# Editing an antibody against the flagellar protein FlbD

The starting design is an antibody Fv of 234 residues, posed against FlbD from Bacillaceae with its heavy chain along the target's strands and its light chain against a loop and a helix.

Target sequence: MIKVRKLNGKEYYLNALYIESIESNPDTTLTLTNGKKLVVADDEKMLVHSVMNFYRQVNLLKVPQEEVLDSEK

Starting design: VH: QVQLQQPGAELVRPGASVKLSCKASGYNFENEIYNWFKQRPDQGLEWIGRIVAFDDDTHYNQKFKDKAILTVDRSSSTAYMQLSSLTSEDSAVYYCTRFEHDRETGQLYSYWGQGTSVTVSS VL: DVVMTQTPLSLPVSLGDQASISCRSSQTLLNSFGNTNLHWYLQKPGQSPKLLIYKVSNRASGVPDRFSGSGSGTDFTLKISRVEAEDLGVYFCSQQYKSPITFGGGTKLEIK

This is the structural model for those sequences.
Amino acid sequence: MIKVRKLNGKEYYLNALYIESIESNPDTTLTLTNGKKLVVADDEKMLVHSVMNFYRQVNLLKVPQEEVLDSEK
Amino acid sequence: QVQLQQPGAELVRPGASVKLSCKASGYNFENEIYNWFKQRPDQGLEWIGRIVAFDDDTHYNQKFKDKAILTVDRSSSTAYMQLSSLTSEDSAVYYCTRFEHDRETGQLYSYWGQGTSVTVSS
Amino acid sequence: DVVMTQTPLSLPVSLGDQASISCRSSQTLLNSFGNTNLHWYLQKPGQSPKLLIYKVSNRASGVPDRFSGSGSGTDFTLKISRVEAEDLGVYFCSQQYKSPITFGGGTKLEIK
Repeated sequence: MIKVRKLNGKEYYLNALYIESIESNPDTTLTLTNGKKLVVADDEKMLVHSVMNFYRQVNLLKVPQEEVLDSEK
Repeated sequence: QVQLQQPGAELVRPGASVKLSCKASGYNFENEIYNWFKQRPDQGLEWIGRIVAFDDDTHYNQKFKDKAILTVDRSSSTAYMQLSSLTSEDSAVYYCTRFEHDRETGQLYSYWGQGTSVTVSS
Repeated sequence: DVVMTQTPLSLPVSLGDQASISCRSSQTLLNSFGNTNLHWYLQKPGQSPKLLIYKVSNRASGVPDRFSGSGSGTDFTLKISRVEAEDLGVYFCSQQYKSPITFGGGTKLEIK
């Protein structure tokens, strides 16, 4: 789950696996895998970063850098 | 084909309200975002706002926030704009529109209704 | 609000001439992804606007290659290399970088 914010400031959680595309037009617009669109206040570049971080946390991306498994802490 | 159908004309009295319709066909209505524009002959095009059909989220140009209310009816695939407290300044052509981005080609498509001519007269 | 300033307001031409229309924005239109959301529309008499050029220089589907867009930062240009009768009408630039979406005042392309 990633946190996103509507333009009116209301926050909610979105399953990042359901995001198909992200674009600005002019506000950040998400197209979900079911075809539905959402508009969010988050900067598109920062939102892409949040999605990538989610993928690393659920082990969808193997990153060569210092990803920490919870058993190592 | 993607179509946005608007009535051609509305004649209204000052102080009244009018509800303009925009009926969509040829695709999944609830997956889209609908924009509204105002055009007067001497002042070009003005963006009124948009509505996200999935969750009814609306965004207004500050200039129109007390003038326009955007809604959708998913069962009839129709977007609406209600204009209130009409004056001669509200006499214009009003367009509903939808934009589509093709993710594979990067191509932008714009779809415009034919426009509704609103005339406010005493 | 981002102010869009178009010049000229009226552009009389002969068929076959080159035409050039200028659009200036009150601020840069470059977004955080590196896109410049500046678009051009043509509105023919009695019709809705039609998209000609998106993101400065990309022709919309079905638009002839005699139309070209250029520019950067705050200064943008639409050129028509050889004007044809079907090109007559009013041209608008539009920004979709910041809400509210705004348009230039229009340029009427007409026969001398």

Numbering runs sequentially along each chain. All structures here are predicted, and every verdict on binding is computed from them, not measured.

Heavy N31, E32, I33, V52 and F54 line the target's G35–V39 strand, with heavy E32 pairing with target K37. Further salt bridges join heavy R50 to target D27, heavy D55 to target K6, and heavy R103 to target E20. Light I101 rests on target P26, while light F33 covers the helical target residues E44, K45 and V48.

Each variant is built from and compared with the parent sequence, meaning the best design so far.

## Heavy R50→S

What happens with serine at this CDR-H2 position? The variant ranks worse. Arginine forms a salt bridge with target D27, and serine is probably too short to reach that carboxylate. With no reliable placement for the variant, this remains an inference.

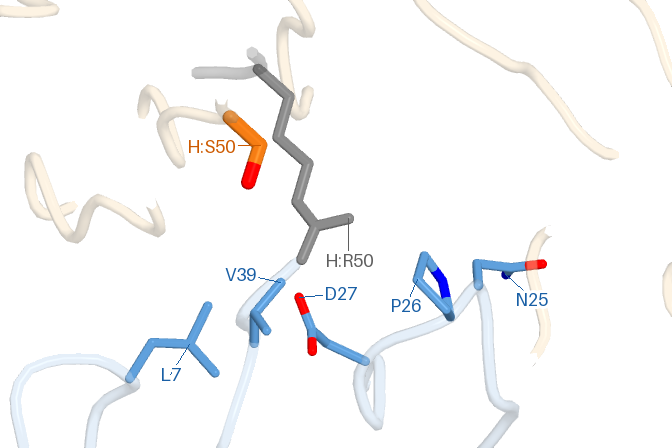
Heavy R50→S near target L7, D27 and V39, with the old side chain gray, the new one orange and target residues blue. Each close-up shows one of several predicted models, with close polar atoms joined by dashes; the text follows the consensus of the predictions, so the two can differ.

## Light Y97→V + I101→W

How does this exchange of sizes in CDR-L3 fare? Computed binding goes down. In the parent sequence, light Y97 grazes target P26 and light I101 sits against it. Tryptophan may crowd the proline, or valine may undermine the binder's loop, but the pose is too uncertain to tell.

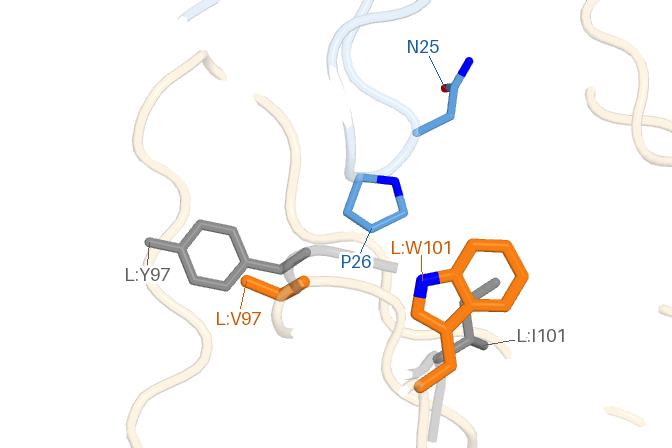
Light Y97→V + I101→W beside target N25 and P26.

## Light F33→D

What does an acid in place of this CDR-L1 ring do? It is predicted to boost binding. Phenylalanine covers target E44, K45 and V48, whereas aspartate touches only E44, a like charge, so the local contacts do not explain the gain.

Shifts elsewhere may matter. Heavy N31 now bonds backbone to backbone with target K37, heavy R50 replaces heavy H59 against target V39, and heavy H59 replaces light S99 in hydrogen bonding to target D27. This variant becomes the parent sequence.

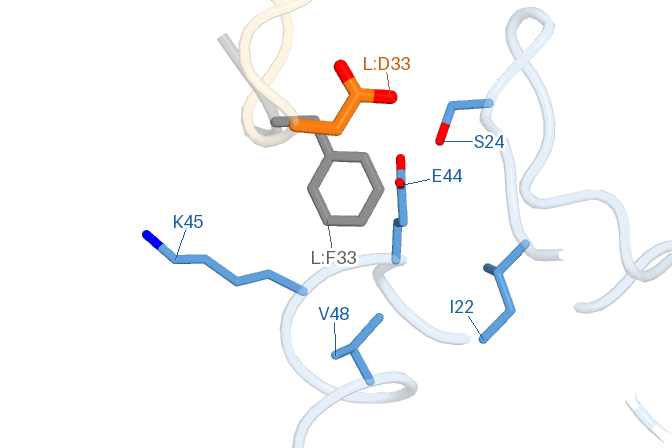
Light F33→D with target E44, K45 and V48.

## Heavy D55→W + light Q96→H

What follows from new rings in CDR-H2 and CDR-L3? The variant ranks far worse. Heavy D55 pairs with target K6, a salt bridge tryptophan cannot make, while light Q96 only brushes target S24, N25 and P26. Losing the charge is a plausible cause, but no dependable pose emerges and either edit could be responsible.

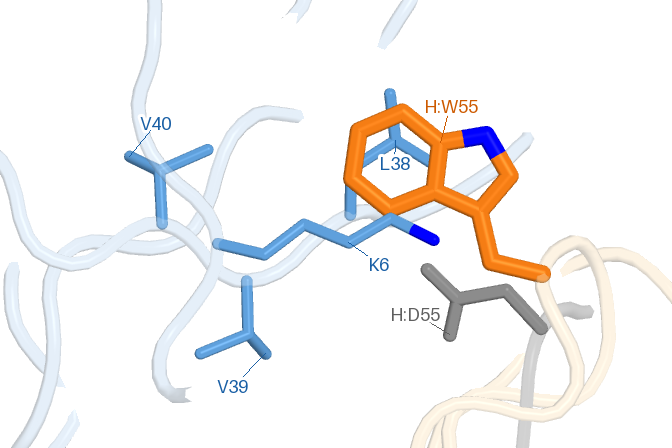
Heavy D55→W near target K6, L38 and V39.

## Heavy N31→D + I33→L

How do two substitutions of similar size fare in CDR-H1? They are expected to hurt. Heavy N31 lies against target G35 and K36 and bonds to the backbone of K37, which heavy I33 also touches. Added charge or altered branching could disturb this fit, though the variant cannot be placed with confidence.

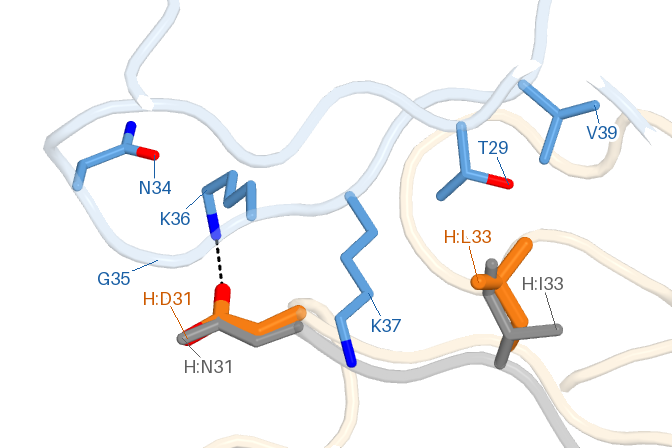
Heavy N31→D + I33→L beside target G35, K36 and K37.

## Heavy N31→H + light S99→D

What about histidine in CDR-H1 with aspartate in CDR-L3? Computed binding drops sharply. The edits replace heavy N31 at the target's strand and light S99, which skims target P26. The new acid might be repelled by neighbouring target D27, but the pose is unresolved and the two effects cannot be separated.

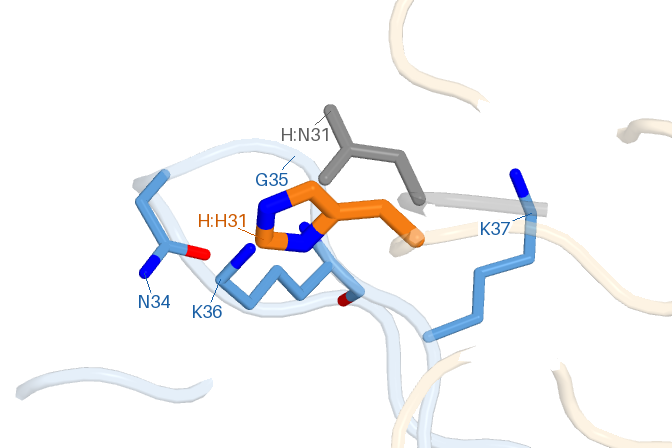
Heavy N31→H near target G35, K36 and K37, with the variant laid onto the earlier design's pose.

## Heavy I33→F

What does phenylalanine do at this CDR-H1 position? The variant ranks much worse. Isoleucine nestles against target K37, and the ring version has no trustworthy pose. Since this is the only edit, a reasonable inference is that the space beside the lysine suits a compact side chain.

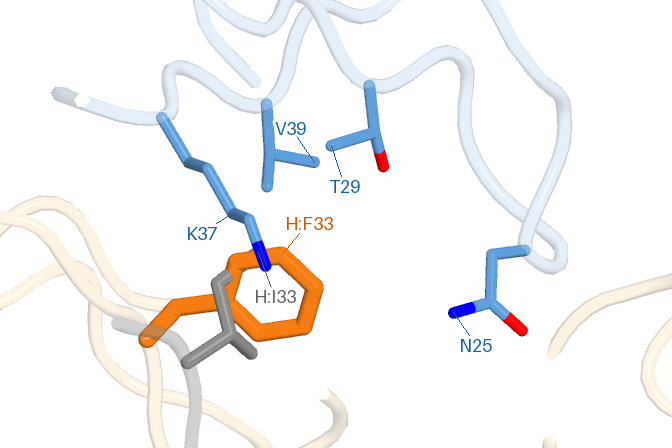
Heavy I33→F among target N25, T29, K37 and V39.

## Light Q96→W + S99→A

How does a less polar CDR-L3 compare? The modelled interface improves. Glutamine only brushes target S24, N25 and P26, whereas tryptophan settles against N25. Alanine, like serine before it, just grazes target P26. The broad indole may fit the target's loop better, although neither edit is tested alone. Both enter the parent sequence.

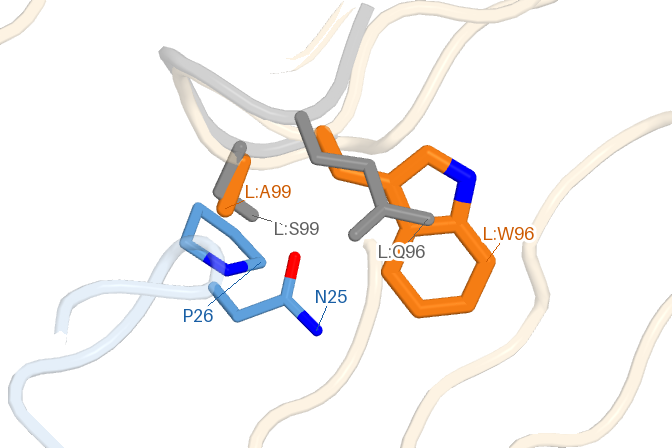
Light Q96→W + S99→A beside target N25 and P26.

## Heavy V52→P + light D33→E

What comes of proline in CDR-H2 and a longer acid in CDR-L1? The pair is predicted to diminish binding. Proline keeps valine's contact with target V39, but glutamate gives up aspartate's contact with target E44 and finds no stable partner.

Heavy N31 also loses its packing against target G35 and K36 and its backbone bond to K37. New hydrogen bonds, from heavy N31 to target G35 and heavy R50 to target N25, apparently do not compensate.

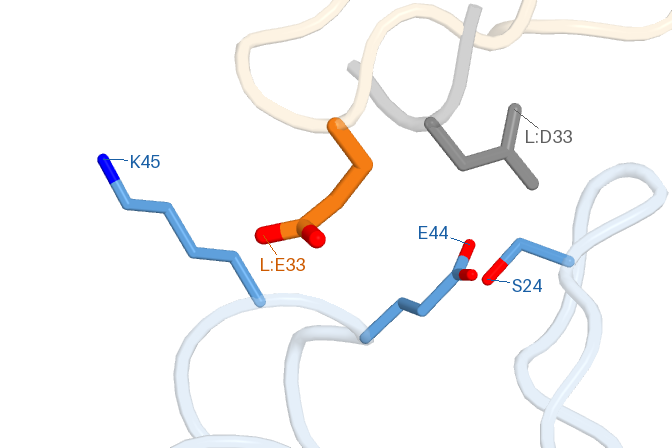
Light D33→E near target S24, E44 and K45.

## Heavy R50→F + light N31→D

What happens with a ring in CDR-H2 and another acid in CDR-L1? Computed binding falls steeply, leaving no credible pose. Heavy R50 touches target V39 and pairs with target D27, to which phenylalanine can offer neither charge nor hydrogen bond. Light N31 lies at the fringe of target S24 and E44, where an acid could be repelled. Either change may contribute.

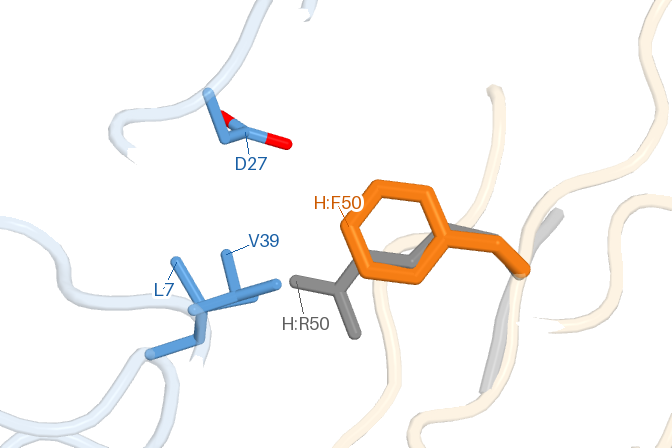
Heavy R50→F with target L7, D27 and V39.

## Heavy I33→V + R50→K

How do a smaller branched residue and a different base compare? The variant ranks about the same. Valine still touches target K37. Lysine preserves the salt bridge to target D27, though not arginine's contact with V39, and heavy D57 gains a hydrogen bond to the backbone of target N8. The essential chemistry seems intact, and the parent sequence stays.

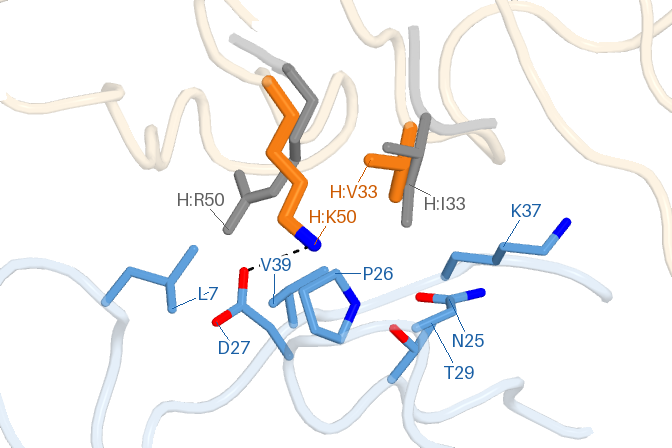
Heavy I33→V + R50→K with target D27, K37 and V39.

## Heavy N31→T

What does threonine change in CDR-H1? Computed binding holds level. Like asparagine, it lies against target G35 and K36 and bonds backbone to backbone with K37. That bond uses no side-chain atoms, which may explain the tolerance. The edit is not kept.

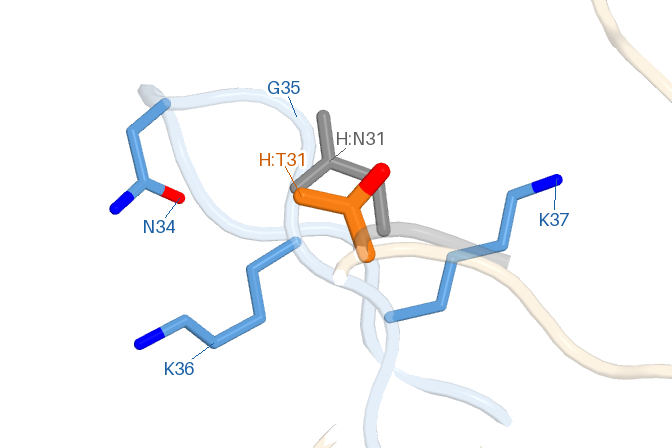
Heavy N31→T beside target G35, K36 and K37.

## Heavy N31→Y + light I101→R

How do larger side chains fare in CDR-H1 and CDR-L3? The ranking is essentially unchanged. Tyrosine keeps asparagine's contacts and extends to target N34. Arginine trades isoleucine's contact with target P26 for a hydrogen bond to the backbone of N25, while heavy R98 ends up near the like charge of target K37. Gains and costs may cancel, and neither edit is carried forward.

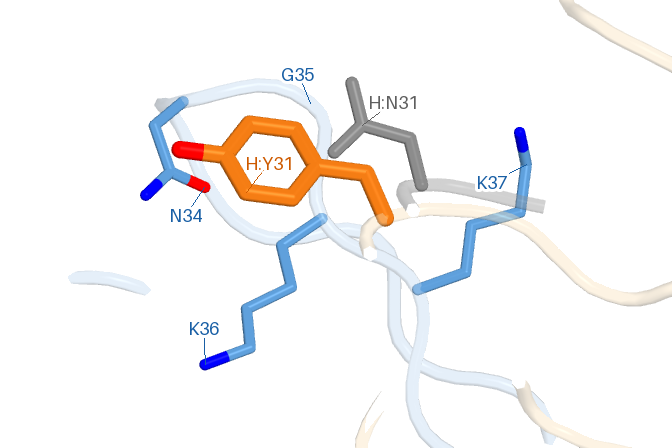
Heavy N31→Y near target N34, G35, K36 and K37.

## Heavy R50→Y + light S32→W

What do aromatic residues in CDR-H2 and CDR-L1 bring? The variant ranks far better. Tyrosine replaces the salt bridge to target D27 with a hydrogen bond, and its ring contacts target L7, D27 and V39. Light S32 only grazes target K45, but tryptophan spreads over E44, K45 and V48, the patch once covered by light F33.

Heavy D55 also gains a backbone hydrogen bond with target K6, and heavy D57 bonds to the backbone of target N8. Both rings plausibly help by burying more surface, though their shares are unknown. The pair joins the parent sequence.

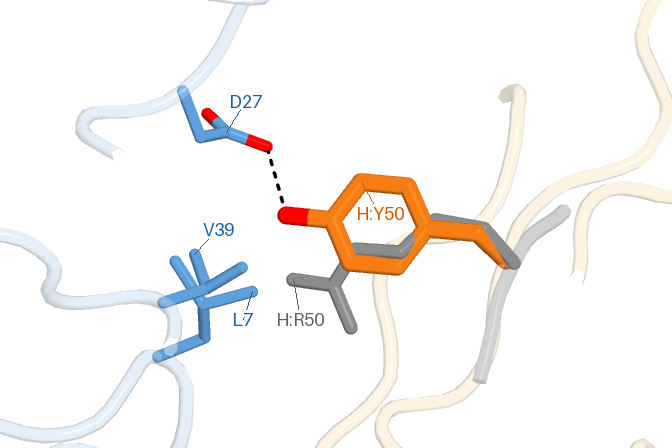
Heavy R50→Y among target L7, D27 and V39.

## Heavy F54→N

What does a small polar residue do here in CDR-H2? The modelled interface deteriorates. Phenylalanine touches target K36 and L38, while asparagine reaches only K36. Hydrogen bonds from heavy N31, D55 and D57 to target K37, K6 and N8, respectively, also disappear. The ring's contact with leucine may therefore steady the surrounding interface.

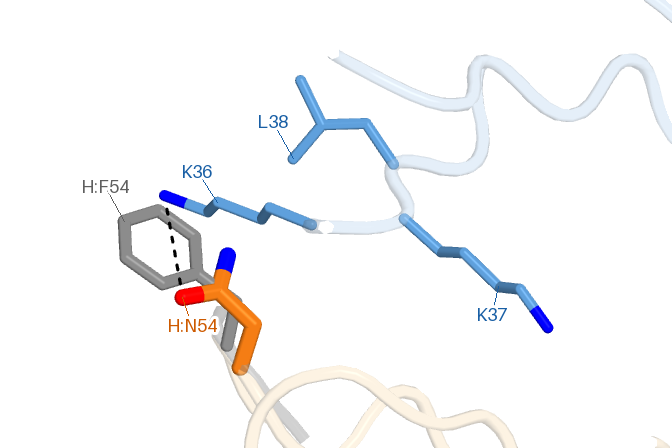
Heavy F54→N beside target K36, K37 and L38.

## Heavy Y50→N

How does asparagine compare at this CDR-H2 site? The edit is expected to hurt. Tyrosine spans target L7, D27 and V39, whereas asparagine holds no consistent contact. Nearby bonds rearrange, with heavy D57 gaining a salt bridge to target K6 and heavy D55 losing its backbone bond there. As with serine, a short polar side chain appears to lack the necessary reach.

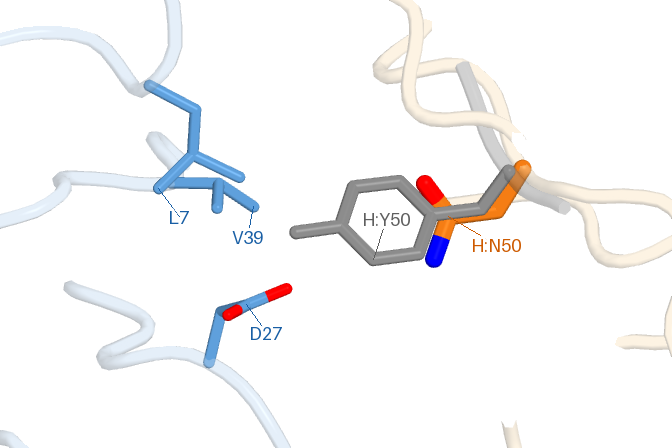
Heavy Y50→N near target L7, D27 and V39.

## Heavy N31→P + light D33→N

What follows from proline in CDR-H1 and an amide in CDR-L1? Computed binding goes down a long way. Proline retains the backbone bond to target K37 but loses asparagine's contacts with G35 and K36. Light N33 replaces a like-charge encounter with a hydrogen bond to target E44, which looks favorable in isolation.

However, heavy D55 and D57 lose hydrogen bonds to target K6 and N8. Proline may distort the heavy chain's fit, but the edits are not tested separately.

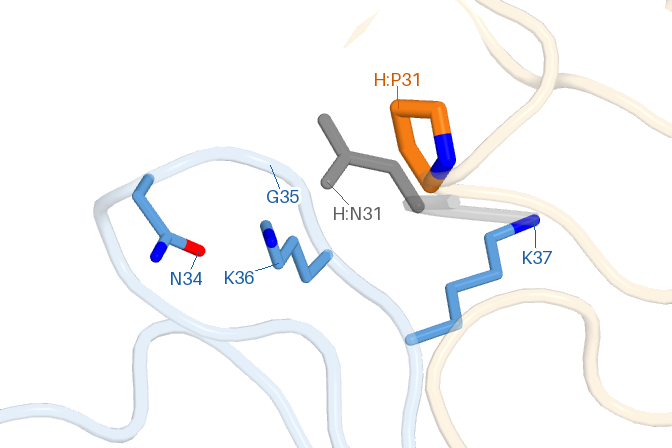
Heavy N31→P beside target G35, K36 and K37.

## Heavy F99→E + light K98→Q

What happens when both CDR3 loops become more negative? The variant ranks worse. Heavy position 99 keeps its backbone hydrogen bond with target K37, and light position 98 still just skims target P26. Heavy H101 gains a hydrogen bond to target E23, but heavy D55 loses its backbone bond to target K6 and light D33 slips off target E44. The edited residues' own contacts do not explain the decline.

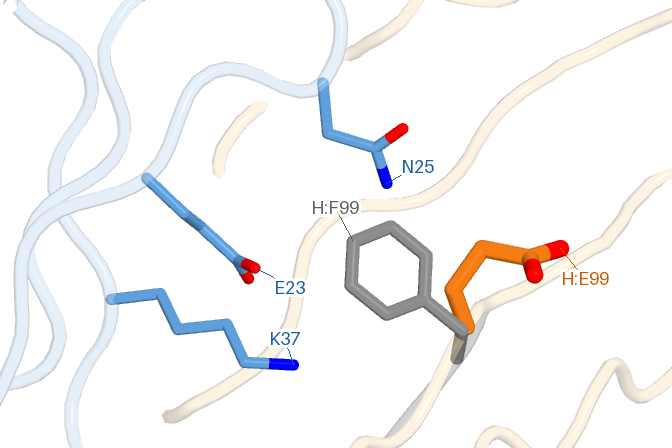
Heavy F99→E near target E23, N25 and K37.

## The resulting design

The best design carries heavy R50→Y together with light S32→W + F33→D + Q96→W + S99→A. It ranks far better than the start, and its interface is predicted with confidence.

Final sequence: VH: QVQLQQPGAELVRPGASVKLSCKASGYNFENEIYNWFKQRPDQGLEWIGYIVAFDDDTHYNQKFKDKAILTVDRSSSTAYMQLSSLTSEDSAVYYCTRFEHDRETGQLYSYWGQGTSVTVSS VL: DVVMTQTPLSLPVSLGDQASISCRSSQTLLNWDGNTNLHWYLQKPGQSPKLLIYKVSNRASGVPDRFSGSGSGTDFTLKISRVEAEDLGVYFCSQWYKAPITFGGGTKLEIK

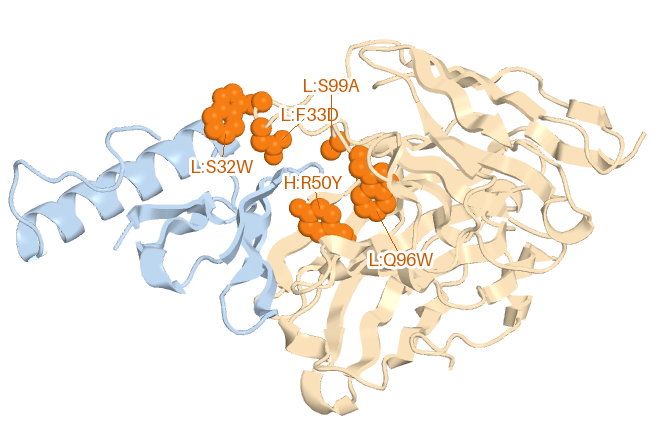
The whole final complex, with the target pale blue, the binder pale orange and side chains that differ from the start as orange spheres.

## What FlbD wants from a binder

The predictions favor a long side chain at heavy 50 that can donate a hydrogen bond to target D27. Arginine and lysine appear to serve, and the best design uses tyrosine, which also covers target L7 and V39. Along the target's strand, they favor a compact, branched isoleucine or valine at heavy 33 and a phenylalanine at heavy 54 to reach target L38. Heavy 31 is more permissive, with asparagine, threonine and tyrosine all keeping the backbone bond to target K37 and the packing beside it.

Complementary charges complete the modelled interface: heavy E32 with target K37, heavy D55 with target K6, heavy R103 with target E20, and light K55 with target E23. On the light chain, the best design places tryptophan at 32 over the target's helix and at 96 against target N25, although each arrives with a second edit. Aspartate outranks phenylalanine at light 33 for reasons its own contacts leave unclear.

The predictions argue against short polar residues at heavy 50 or 54 and a bulky ring at heavy 33. More tentatively, since the evidence comes from paired edits, they disfavor removing the acid at heavy 55, placing proline at heavy 31 or 52, and adding acids at light 31 or 99.